# Design review: an antibody Fv against excisionase

The target is a bacterial excisionase, possibly a single domain of the protein.

Target sequence: MESTKRGPAKYLPGTNIQALERNIWAKGIEIATPRGKNTKWKIQDLGEIIGASEGKETKYMRVECSQGVIHGHPISKAEFTKLMKRVL

Starting Fv: VH: QVQLVQSGAEVKKPGASVKVSCKGSGYNFKLDWIHWVRQAPGQRLEWIGEIFPAIRLTYYNQKFKGRVTLTVDISASTAYMELSSLRSEDTAVYYCARMLPLGDEDDEEVVWGQGTLVTVSS VL: DVVMTQSPLSLPVTPGEPASISCRSSQSLVDSNGNNGLNWYLQKPGQSPQLLIYGASNRASGVPDRFSGSGSGTDFTLKISRVEAEDVGVYYCMQYWEDPYTFGQGTKVEIK

Predicted structure:
Amino acid sequence: MESTKRGPAKYLPGTNIQALERNIWAKGIEIATPRGKNTKWKIQDLGEIIGASEGKETKYMRVECSQGVIHGHPISKAEFTKLMKRVL
Amino acid sequence: QVQLVQSGAEVKKPGASVKVSCKGSGYNFKLDWIHWVRQAPGQRLEWIGEIFPAIRLTYYNQKFKGRVTLTVDISASTAYMELSSLRSEDTAVYYCARMLPLGDEDDEEVVWGQGTLVTVSS
Amino acid sequence: DVVMTQSPLSLPVTPGEPASISCRSSQSLVDSNGNNGLNWYLQKPGQSPQLLIYGASNRASGVPDRFSGSGSGTDFTLKISRVEAEDVGVYYCMQYWEDPYTFGQGTKVEIK
């Protein structure tokens, strides 16, 4: 798990990404999105390292659903903490 | 307008426990993190942990895990930090704080309590 | 733990002169959006800490424009363009990029 530059987050090798995304969508913490967006966001502390964000290991994720499509990213502790302030 | 008001100074013997309170006002208490930070005499500030009251989500500095417990009473808008098995090196001023302005709101959300001196001496 | 290192630790200044405080982290504090998990606080004598700069470079409300923050990643600087008597106290950098959040040693600024 490694980023060669400041770029997209990456998952640990062998990670079932779809299963993580579905779990967070089902059980994650729902947060408010910016006004005027038609997406839903959920975040979760997964309790174990699942990937990297900005080249650093993380256990946190955000999942968004737009027009029925679920898409997730590993996020930093700092971003998770910030997003928690938007809990619905 | 936002305020955090802490309980008064405490003097304790080694091996005892202390529970410091922190009452918040002027904001929606359950929807922001409360951090706990201490400062021993002549030492740098040291982060103890944080709690998000609405869901009682806690994170602790591993240095203190096992001796510190963070709790809240939402109906009283009050956070608590309990530190057990006190030692002389736990003598410090303990602060509660809303210390990170990274939300969607302005930095006026940042406020520190006045501090609580806890003295541990035999 | 992320180690935060400040220099100098003691900074006697003459009123009206500039001051500069350095803060280095043992690892990068910047995300893919360019945001840095780095704040500066001032603790005036007998007071609780107060926020000066957040996100490395953003002045908090009510902070005079003689204070500025710069830097990214691992190297950060707080500058005071013209020190005033009310600026005495201990300045701390703090990282909140990852647990545990950690502070620098502090830089004591005093009038000489």
């Amino acid at each position: 798990m490694e980023s060669t530059k400041r770029g997209p987050a990456k998952y640990l090798p062998g990670t079932n990404i779809q299963a993580l995304e579905r779990n967070i969508w089902a059980k994650g913490i729902e947060i408010a999105t910016p006004r005027g967006k038609n997406t839903k966001w959920k975040i979760q502390d997964l309790g174990e390292i699942i990937g990297a964000s900005e080249g650093k290991e993380t256990k946190y994720m955000r999942v968004e659903c737009s027009q029925g499509v679920i898409h997730g990213h590993p996020i930093s502790k700092a971003e998770f903490t910030k997003l928690m302030k938007r809990v619905l | 307008q936002v305020q955090l008001v802490q309980s008064g100074a405490e003097v304790k013997k080694p091996g005892a426990s202390v529970k410091v309170s922190c009452k918040g006002s002027g904001y929606n208490f359950k929807l922001d993190w409360i951090h706990w930070v201490r400062q021993a005499p002549g030492q740098r500030l040291e982060w103890i942990g944080e709690i998000f009251p609405a869901i009682r989500l806690t994170y602790y500095n591993q240095k203190f895990k096992g001796r510190v417990t963070l709790t809240v009473d939402i109906s009283a808008s009050t956070a608590y930090m309990e530190l057990s098995s006190l030692r002389s090196e736990d003598t410090a001023v303990y602060y509660c704080a809303r210390m990170l302005p990274l939300g969607d709101e302005d930095d006026e959300e940042v406020v520190w309590g006045q501090g609580t001196l806890v003295t541990v001496s035999s | 733990d992320v180690v935060m290192t400040q220099s100098p630790l003691s900074l006697p200044v003459t009123p009206g002169e500039p001051a500069s405080i350095s803060c280095r982290s043992s690892q990068s504090l910047v995300d893919s959006n360019g945001n840095n998990g780095l704040n500066w606080y001032l603790q005036k004598p007998g007071q609780s800490p107060q926020l000066l700069i957040y996100g490395a470079s953003n002045r908090a409300s009510g902070v005079p424009d003689r204070f500025s923050g710069s830097g990214s990643g691992t190297d950060f600087t707080l500058k005071i363009s013209r020190v005033e008597a009310e600026d005495v106290g201990v300045y701390y950098c703090m990282q909140y990029w990852e647990d545990p959040y950690t502070f620098g040693q502090g830089t004591k600024v005093e009038i000489k």

The site centers on a lysine-rich helix running from Lys77 to Arg86, where Phe80 and Met84 offer hydrophobic surface. Asp45, Glu54 and Lys56 add charged groups nearby. Binder residues carry H: for the heavy chain or L: for the light chain, and target residues have no prefix. Numbering is sequential along each chain and follows no antibody scheme. All structures and binding outcomes here are computed predictions, not laboratory measurements.

The starting Fv is the initial running best, and each round mutates the running best and is compared with it.

## Round 1

H:Asp32Glu with H:Trp33Leu is predicted to bind far worse. In CDR-H1, the aspartate forms a salt bridge with Lys85, while the tryptophan lies against Thr81, Met84 and Lys85 and hydrogen-bonds to the Thr81 backbone. Leucine's side chain cannot donate that bond, a plausible cost, but the mutant has no reliable modelled placement.

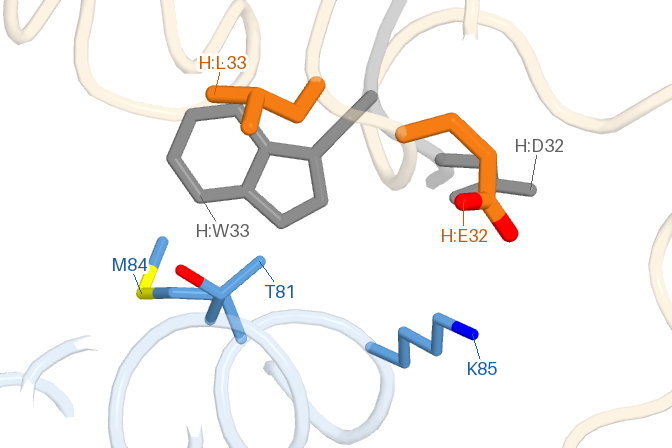
H:Trp33Leu and H:Asp32Glu beside Thr81, Met84 and Lys85, with old side chains gray, new ones orange and target residues blue. Here and below, any dashes link polar atoms that lie close in one sampled model; the text goes by what most predictions agree on, which may be fewer bonds.

## Round 2

With H:Tyr59Trp and H:Leu100Tyr, predicted binding is sharply reduced. H:Tyr59 in CDR-H2 hydrogen-bonds to Asp45 and rests against Lys77 and Phe80, and the H:Leu100 backbone in CDR-H3 bonds to Lys85. Larger rings may disturb this fit, though the new contacts are uncertain.

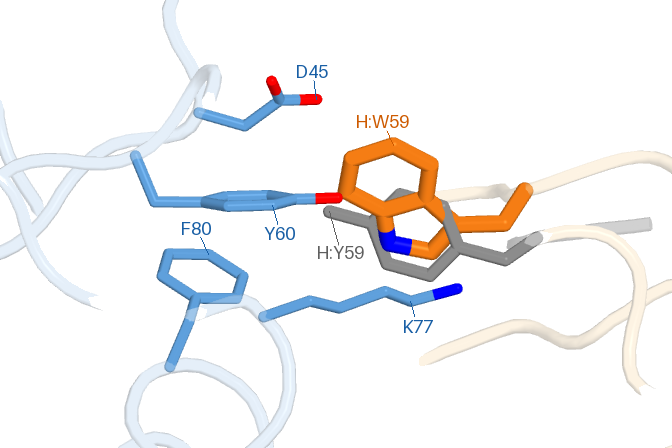
H:Tyr59Trp among Asp45, Tyr60, Lys77 and Phe80.

## Round 3

Pairing H:Asp32Tyr with L:Glu98His is computed to be highly unfavorable. The original acids form salt bridges with Lys85 and Lys56, respectively. No dependable complex emerges, possibly because both negative charges are gone.

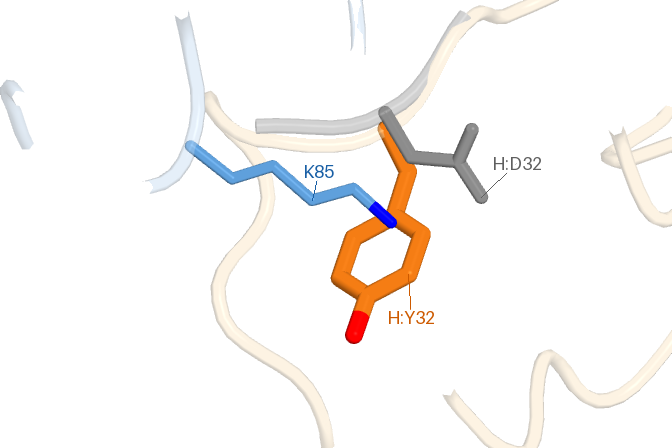
H:Asp32Tyr near Lys85, with the old binder overlaid on the new pose.

## Round 4

H:Tyr59Phe and H:Asp104Leu give a much poorer predicted binder, with unclear geometry. Phenylalanine lacks the hydroxyl that bonds to Asp45, whereas H:Asp104 has no lasting target contact to lose. The hydroxyl is a likely factor, but an effect on CDR-H3 shape remains possible.

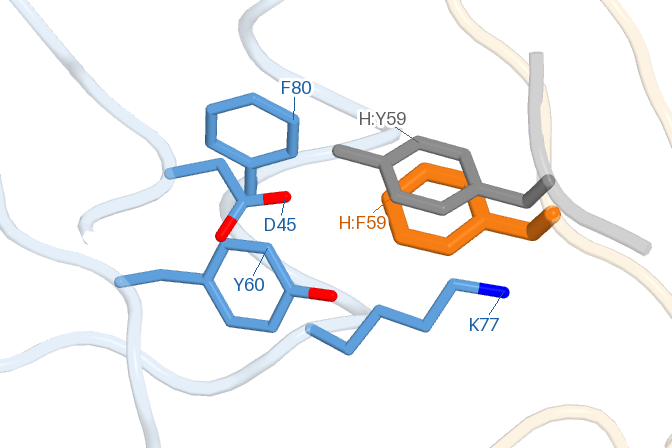
H:Tyr59Phe with Asp45, Tyr60, Lys77 and Phe80.

## Round 5

H:Leu31Ala, H:Asp32Lys and L:Trp97Met greatly reduce predicted binding. H:Leu31 only grazes the target, but L:Trp97 in CDR-L3 covers Glu54, Lys56, Ser76 and Ala78. Losing that ring and reversing the charge facing Lys85 could both hurt, although the mutant cannot be placed with confidence.

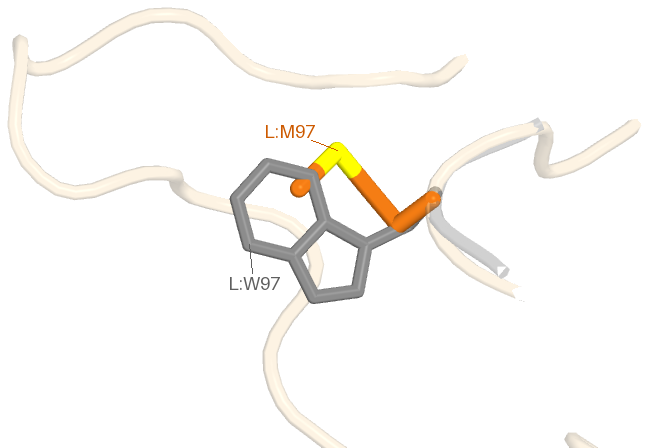
L:Trp97Met, with the old binder overlaid on the new pose and no target residue close enough to draw.

## Round 6

L:Trp97Tyr with L:Asp99Tyr is predicted to bind much worse. L:97 stays aromatic, while L:99 loses the carboxylate that pairs with Lys77. That loss may matter, but the resulting structure is too uncertain to show it.

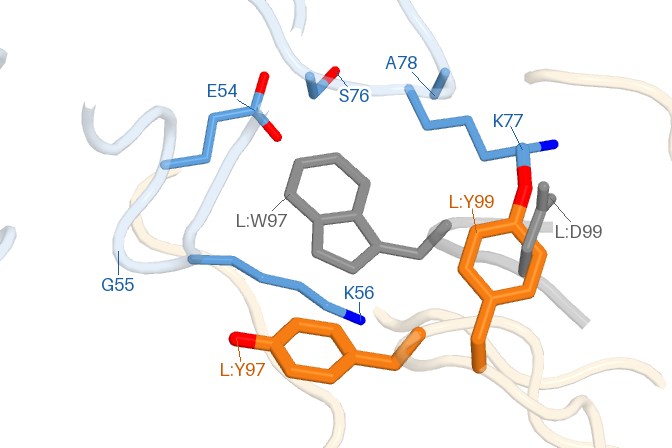
L:Trp97Tyr and L:Asp99Tyr near Glu54, Lys56, Ser76, Lys77 and Ala78.

## Round 7

Predicted binding falls steeply with H:Trp33Met and H:Tyr59Glu. Both mutations remove rings that lie on the helix, and the glutamate could repel Asp45, the tyrosine's hydrogen-bond partner. The new contacts are unresolved.

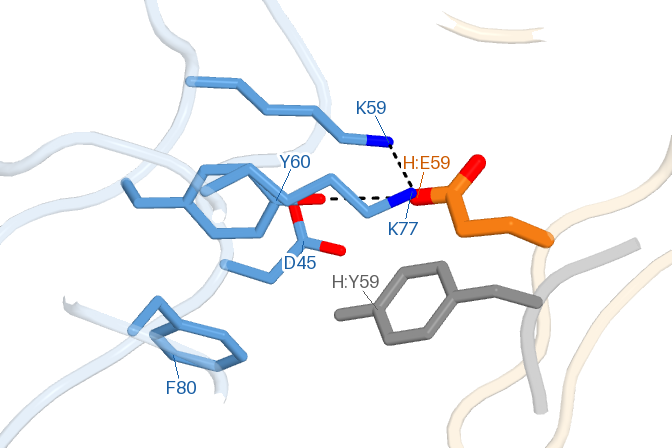
H:Tyr59Glu beside Asp45, Tyr60, Lys77 and Phe80.

## Round 8

H:Trp33Gly plus H:Phe52Gln is computed to be strongly unfavorable. Both original rings contact Met84 and Lys85, and H:Phe52 also reaches Val87. Glycine and a polar amide probably cannot replace this hydrophobic cover, and no trustworthy arrangement results.

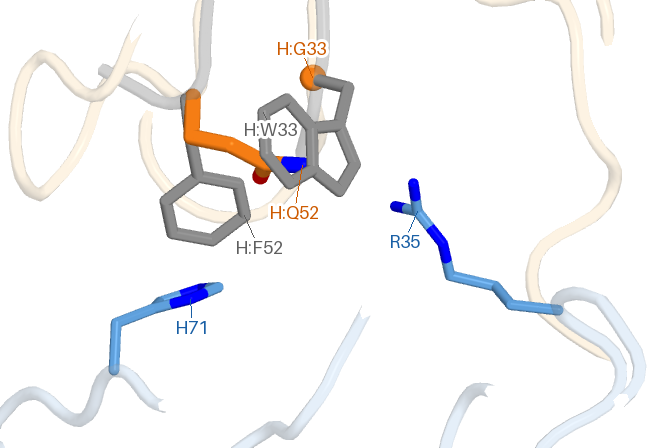
H:Phe52Gln and H:Trp33Gly with Arg35 and His71, the old binder overlaid on the new pose.

## Round 9

H:Asp32Ile, H:Phe52Tyr and H:Gly103Lys yield a far poorer predicted binder. They remove the acid facing Lys85, add a hydroxyl by Met84 and Val87, and put a positive charge where glycine skims Lys82. With the mutant's position in doubt, any of these could be responsible.

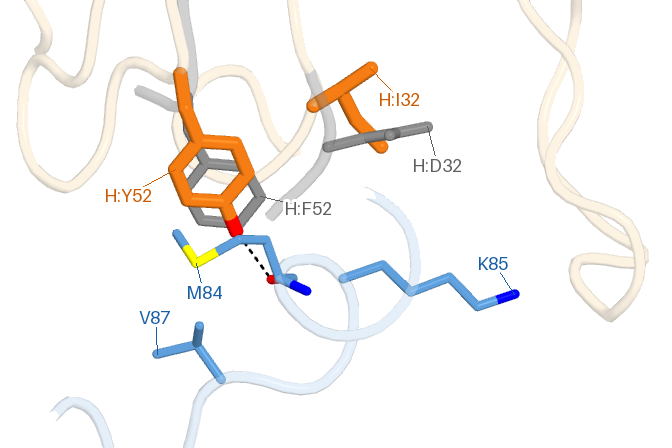
H:Phe52Tyr and H:Asp32Ile near Met84, Lys85 and Val87.

## Round 10

With H:Leu31Glu, L:Ser28Trp and L:Ser32Gln, the Fv is predicted to bind far worse. H:Leu31 and L:Ser28 are peripheral, but L:Ser32 in CDR-L1 fits against Glu54 and hydrogen-bonds to it. Bulkier residues may crowd this loop, though no reliable complex confirms that.

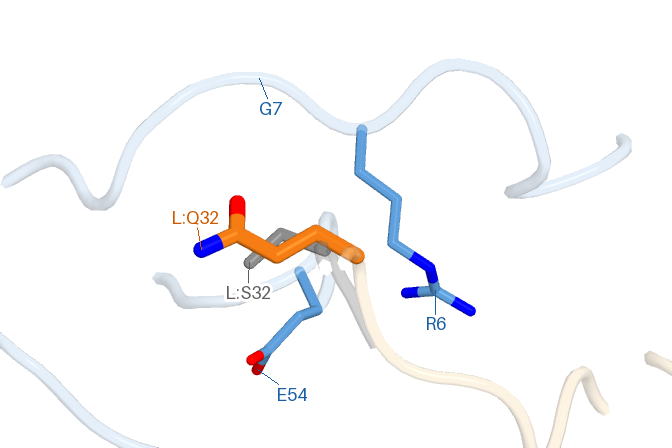
L:Ser32Gln with Arg6, Gly7 and Glu54.

## Round 11

H:Ile55Phe and L:Trp97Tyr improve predicted binding, and both enter the running best. Where isoleucine meets only Met84, phenylalanine spans Ile29, Met84 and Val87, plausibly filling a hydrophobic patch. The tyrosine keeps Lys56 and Ser76, gives up packing against Glu54 and Ala78, and makes a backbone-to-backbone hydrogen bond with Ala78.

Elsewhere, H:Tyr59 gains contact with Tyr60 and L:Asp99 settles against Lys77. Since L:Trp97Tyr also appears in round 6, L:Asp99Tyr becomes the likelier cause of that loss.

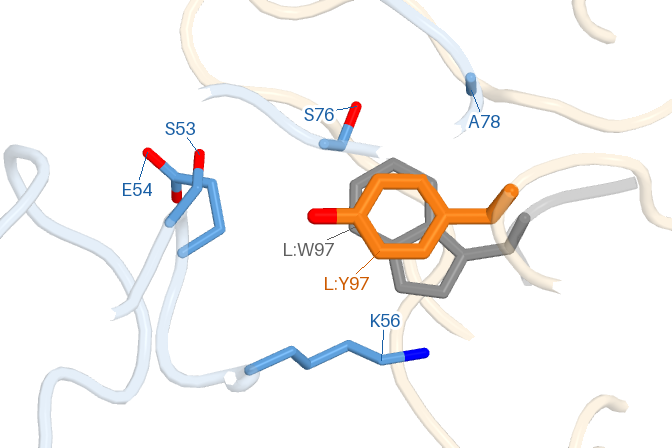
L:Trp97Tyr among Ser53, Glu54, Lys56, Ser76 and Ala78.

## Round 12

H:Asp32Gln, H:Phe52Tyr and L:Tyr97Lys are together computed to be very unfavorable. The Lys85 salt bridge disappears, and L:Lys97 replaces ring packing with a like charge near Lys56. H:Tyr59 also loses Phe80, and H:Leu100 its bond to Lys85. New hydrogen bonds from H:Tyr52 to the Met84 backbone and from L:Ser32 to Glu54 apparently cannot compensate.

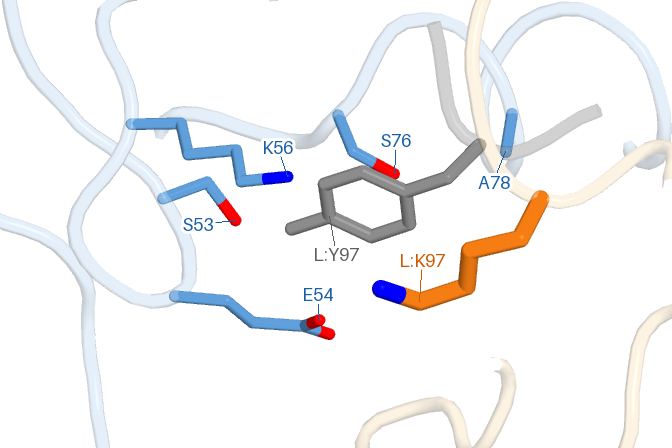
L:Tyr97Lys beside Glu54, Lys56, Ser76 and Ala78.

## Round 13

H:Leu57Met, H:Tyr59Trp and H:Leu102Asp leave predicted binding greatly reduced. In the running best, the leucines touch Phe80 and Lys85, respectively. The new contacts cannot be trusted, but as in round 2, tryptophan may fit poorly where tyrosine bonds to Asp45.

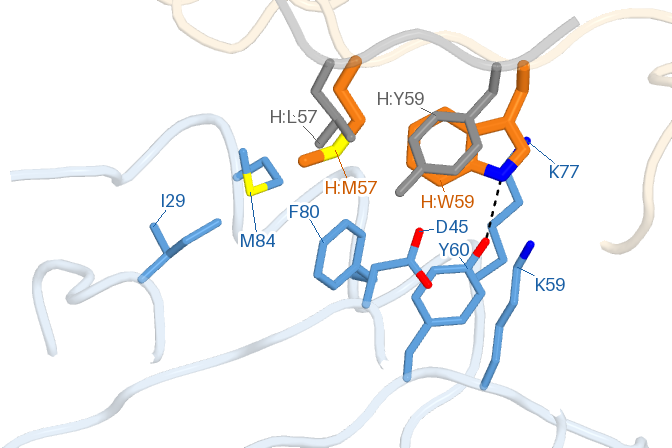
H:Tyr59Trp and H:Leu57Met near Asp45, Tyr60, Phe80 and Met84.

## Round 14

H:Phe55Val, H:Leu102Pro and L:Val30Leu make a poorer predicted binder. Valine merely brushes Met84, consistent with this patch needing a larger side chain. H:102 shifts from Lys85 to Ala78, and L:30 loses its faint Glu54 contact. H:Phe52 gains Lys85, but the H:Leu100 backbone bond goes, along with light-chain packing against Ser76 and Lys77.

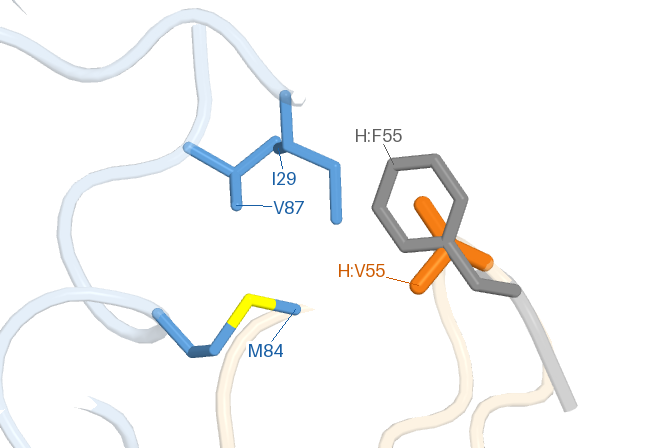
H:Phe55Val facing Ile29, Met84 and Val87.

## Round 15

The variant with H:Asp32Glu, H:Tyr59Met and H:Leu102Trp is predicted to bind much worse. Methionine lacks the ring and hydroxyl that engage Phe80 and Asp45, and the other mutations enlarge side chains next to Lys85. Lost contacts and crowding are both plausible, but the bound geometry is undetermined.

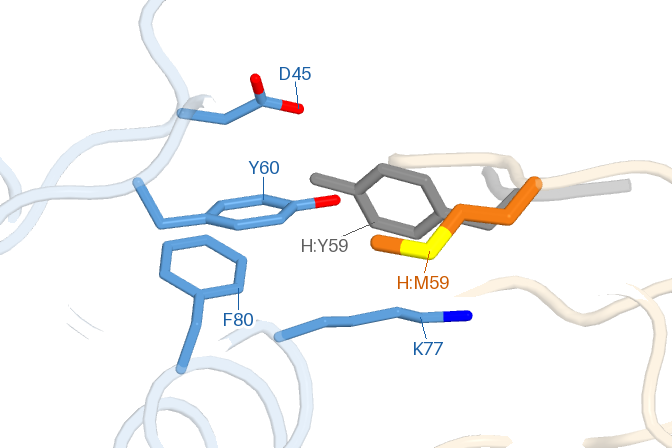
H:Tyr59Met among Asp45, Tyr60, Lys77 and Phe80.

## Round 16

H:Leu102Gly with L:Asn33Asp is computed to be favorable, and both carry forward. Glycine gives up most of the leucine's contact with Lys85, and the aspartate sits near the like-charged Glu79, which asparagine hardly reaches. These contacts do not explain the gain.

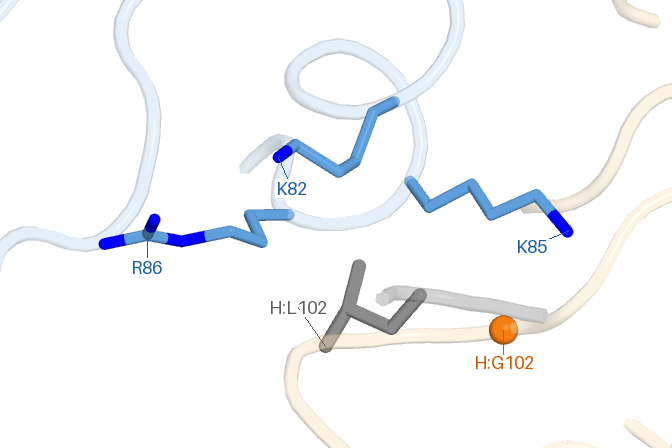
H:Leu102Gly near Lys82, Lys85 and Arg86.

## Round 17

Predicted binding is reduced by H:Tyr59His and L:Tyr97Ala. Histidine keeps the Asp45 hydrogen bond and Lys77 contact but loses Tyr60 and Phe80, while alanine lets go of Lys56 and Ser76. L:Ser32 trades Glu54 packing for a bond to Ser76, and L:Asp99 loses its packing against Lys77. Aromatic surface therefore seems to matter beyond hydrogen bonding.

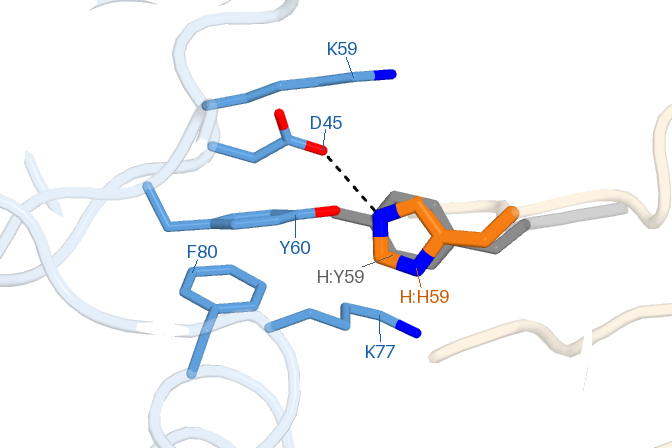
H:Tyr59His with Asp45, Tyr60, Lys77 and Phe80.

## Round 18

With H:Leu31Lys, H:Ala54Lys and H:Pro101Asp, the Fv is predicted to bind better and becomes the running best. H:Lys31 lies against Val87, which leucine only grazes, and H:Lys54 hydrogen-bonds to the Leu88 backbone from a previously unengaged position. H:Asp101 exchanges proline's backbone bond to Lys85 for a salt bridge with Lys82, which L:Tyr96 now also contacts. Longer reach and charge pairing may both contribute.

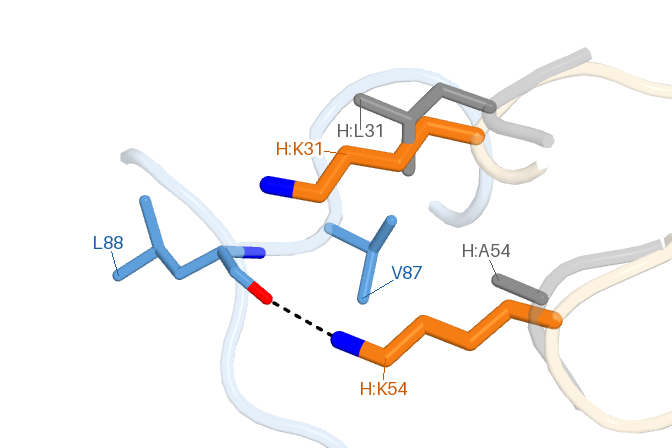
H:Leu31Lys and H:Ala54Lys beside Val87 and Leu88.

## The final design

The round 18 design is the best overall, with a confidently modelled interface and far better predicted binding than the start. It carries H:Leu31Lys, H:Ala54Lys, H:Ile55Phe, H:Pro101Asp, H:Leu102Gly, L:Asn33Asp and L:Trp97Tyr.

Final Fv: VH: QVQLVQSGAEVKKPGASVKVSCKGSGYNFKKDWIHWVRQAPGQRLEWIGEIFPKFRLTYYNQKFKGRVTLTVDISASTAYMELSSLRSEDTAVYYCARMLDGGDEDDEEVVWGQGTLVTVSS VL: DVVMTQSPLSLPVTPGEPASISCRSSQSLVDSDGNNGLNWYLQKPGQSPQLLIYGASNRASGVPDRFSGSGSGTDFTLKISRVEAEDVGVYYCMQYYEDPYTFGQGTKVEIK

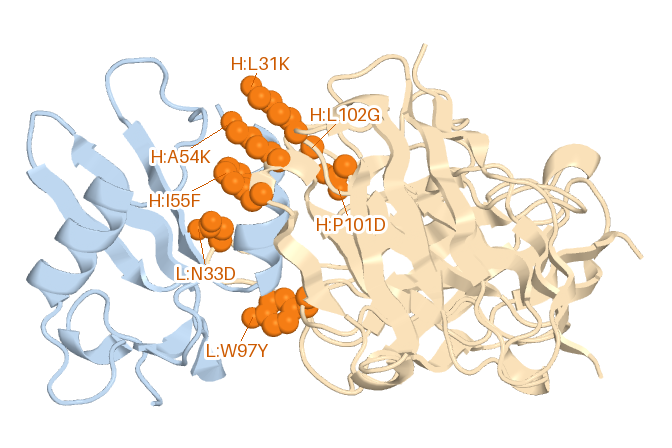
The final complex, with the target pale blue, the binder pale orange and side chains that differ from the start as orange spheres.

## What this target wants from a binder

Every round combines mutations, so preferences at single positions are inferences. The predictions favor aromatic cover along the helix: H:Trp33 on Thr81 and Met84, H:Phe52 on Met84 and Val87, and H:Phe55 extending that patch to Ile29. H:59 appears to need tyrosine, which both bonds to Asp45 and covers Phe80. At L:97, tyrosine suits the surface formed by Lys56 and Ser76.

Around this core, the predictions favor acids facing the helix lysines: H:Asp32 for Lys85, H:Asp101 for Lys82, and L:Asp99 with the never-mutated H:Glu50 for Lys77. Lysines at H:31 and H:54 reach the target's C-terminal end, and glycine is compatible with H:102.

The changes to avoid are those that accompany reduced predicted binding: shrinking the core rings, enlarging L:Ser28 and L:Ser32 together, placing positive charge opposite the target's lysines, and replacing H:Asp32, H:Tyr59 or L:Asp99.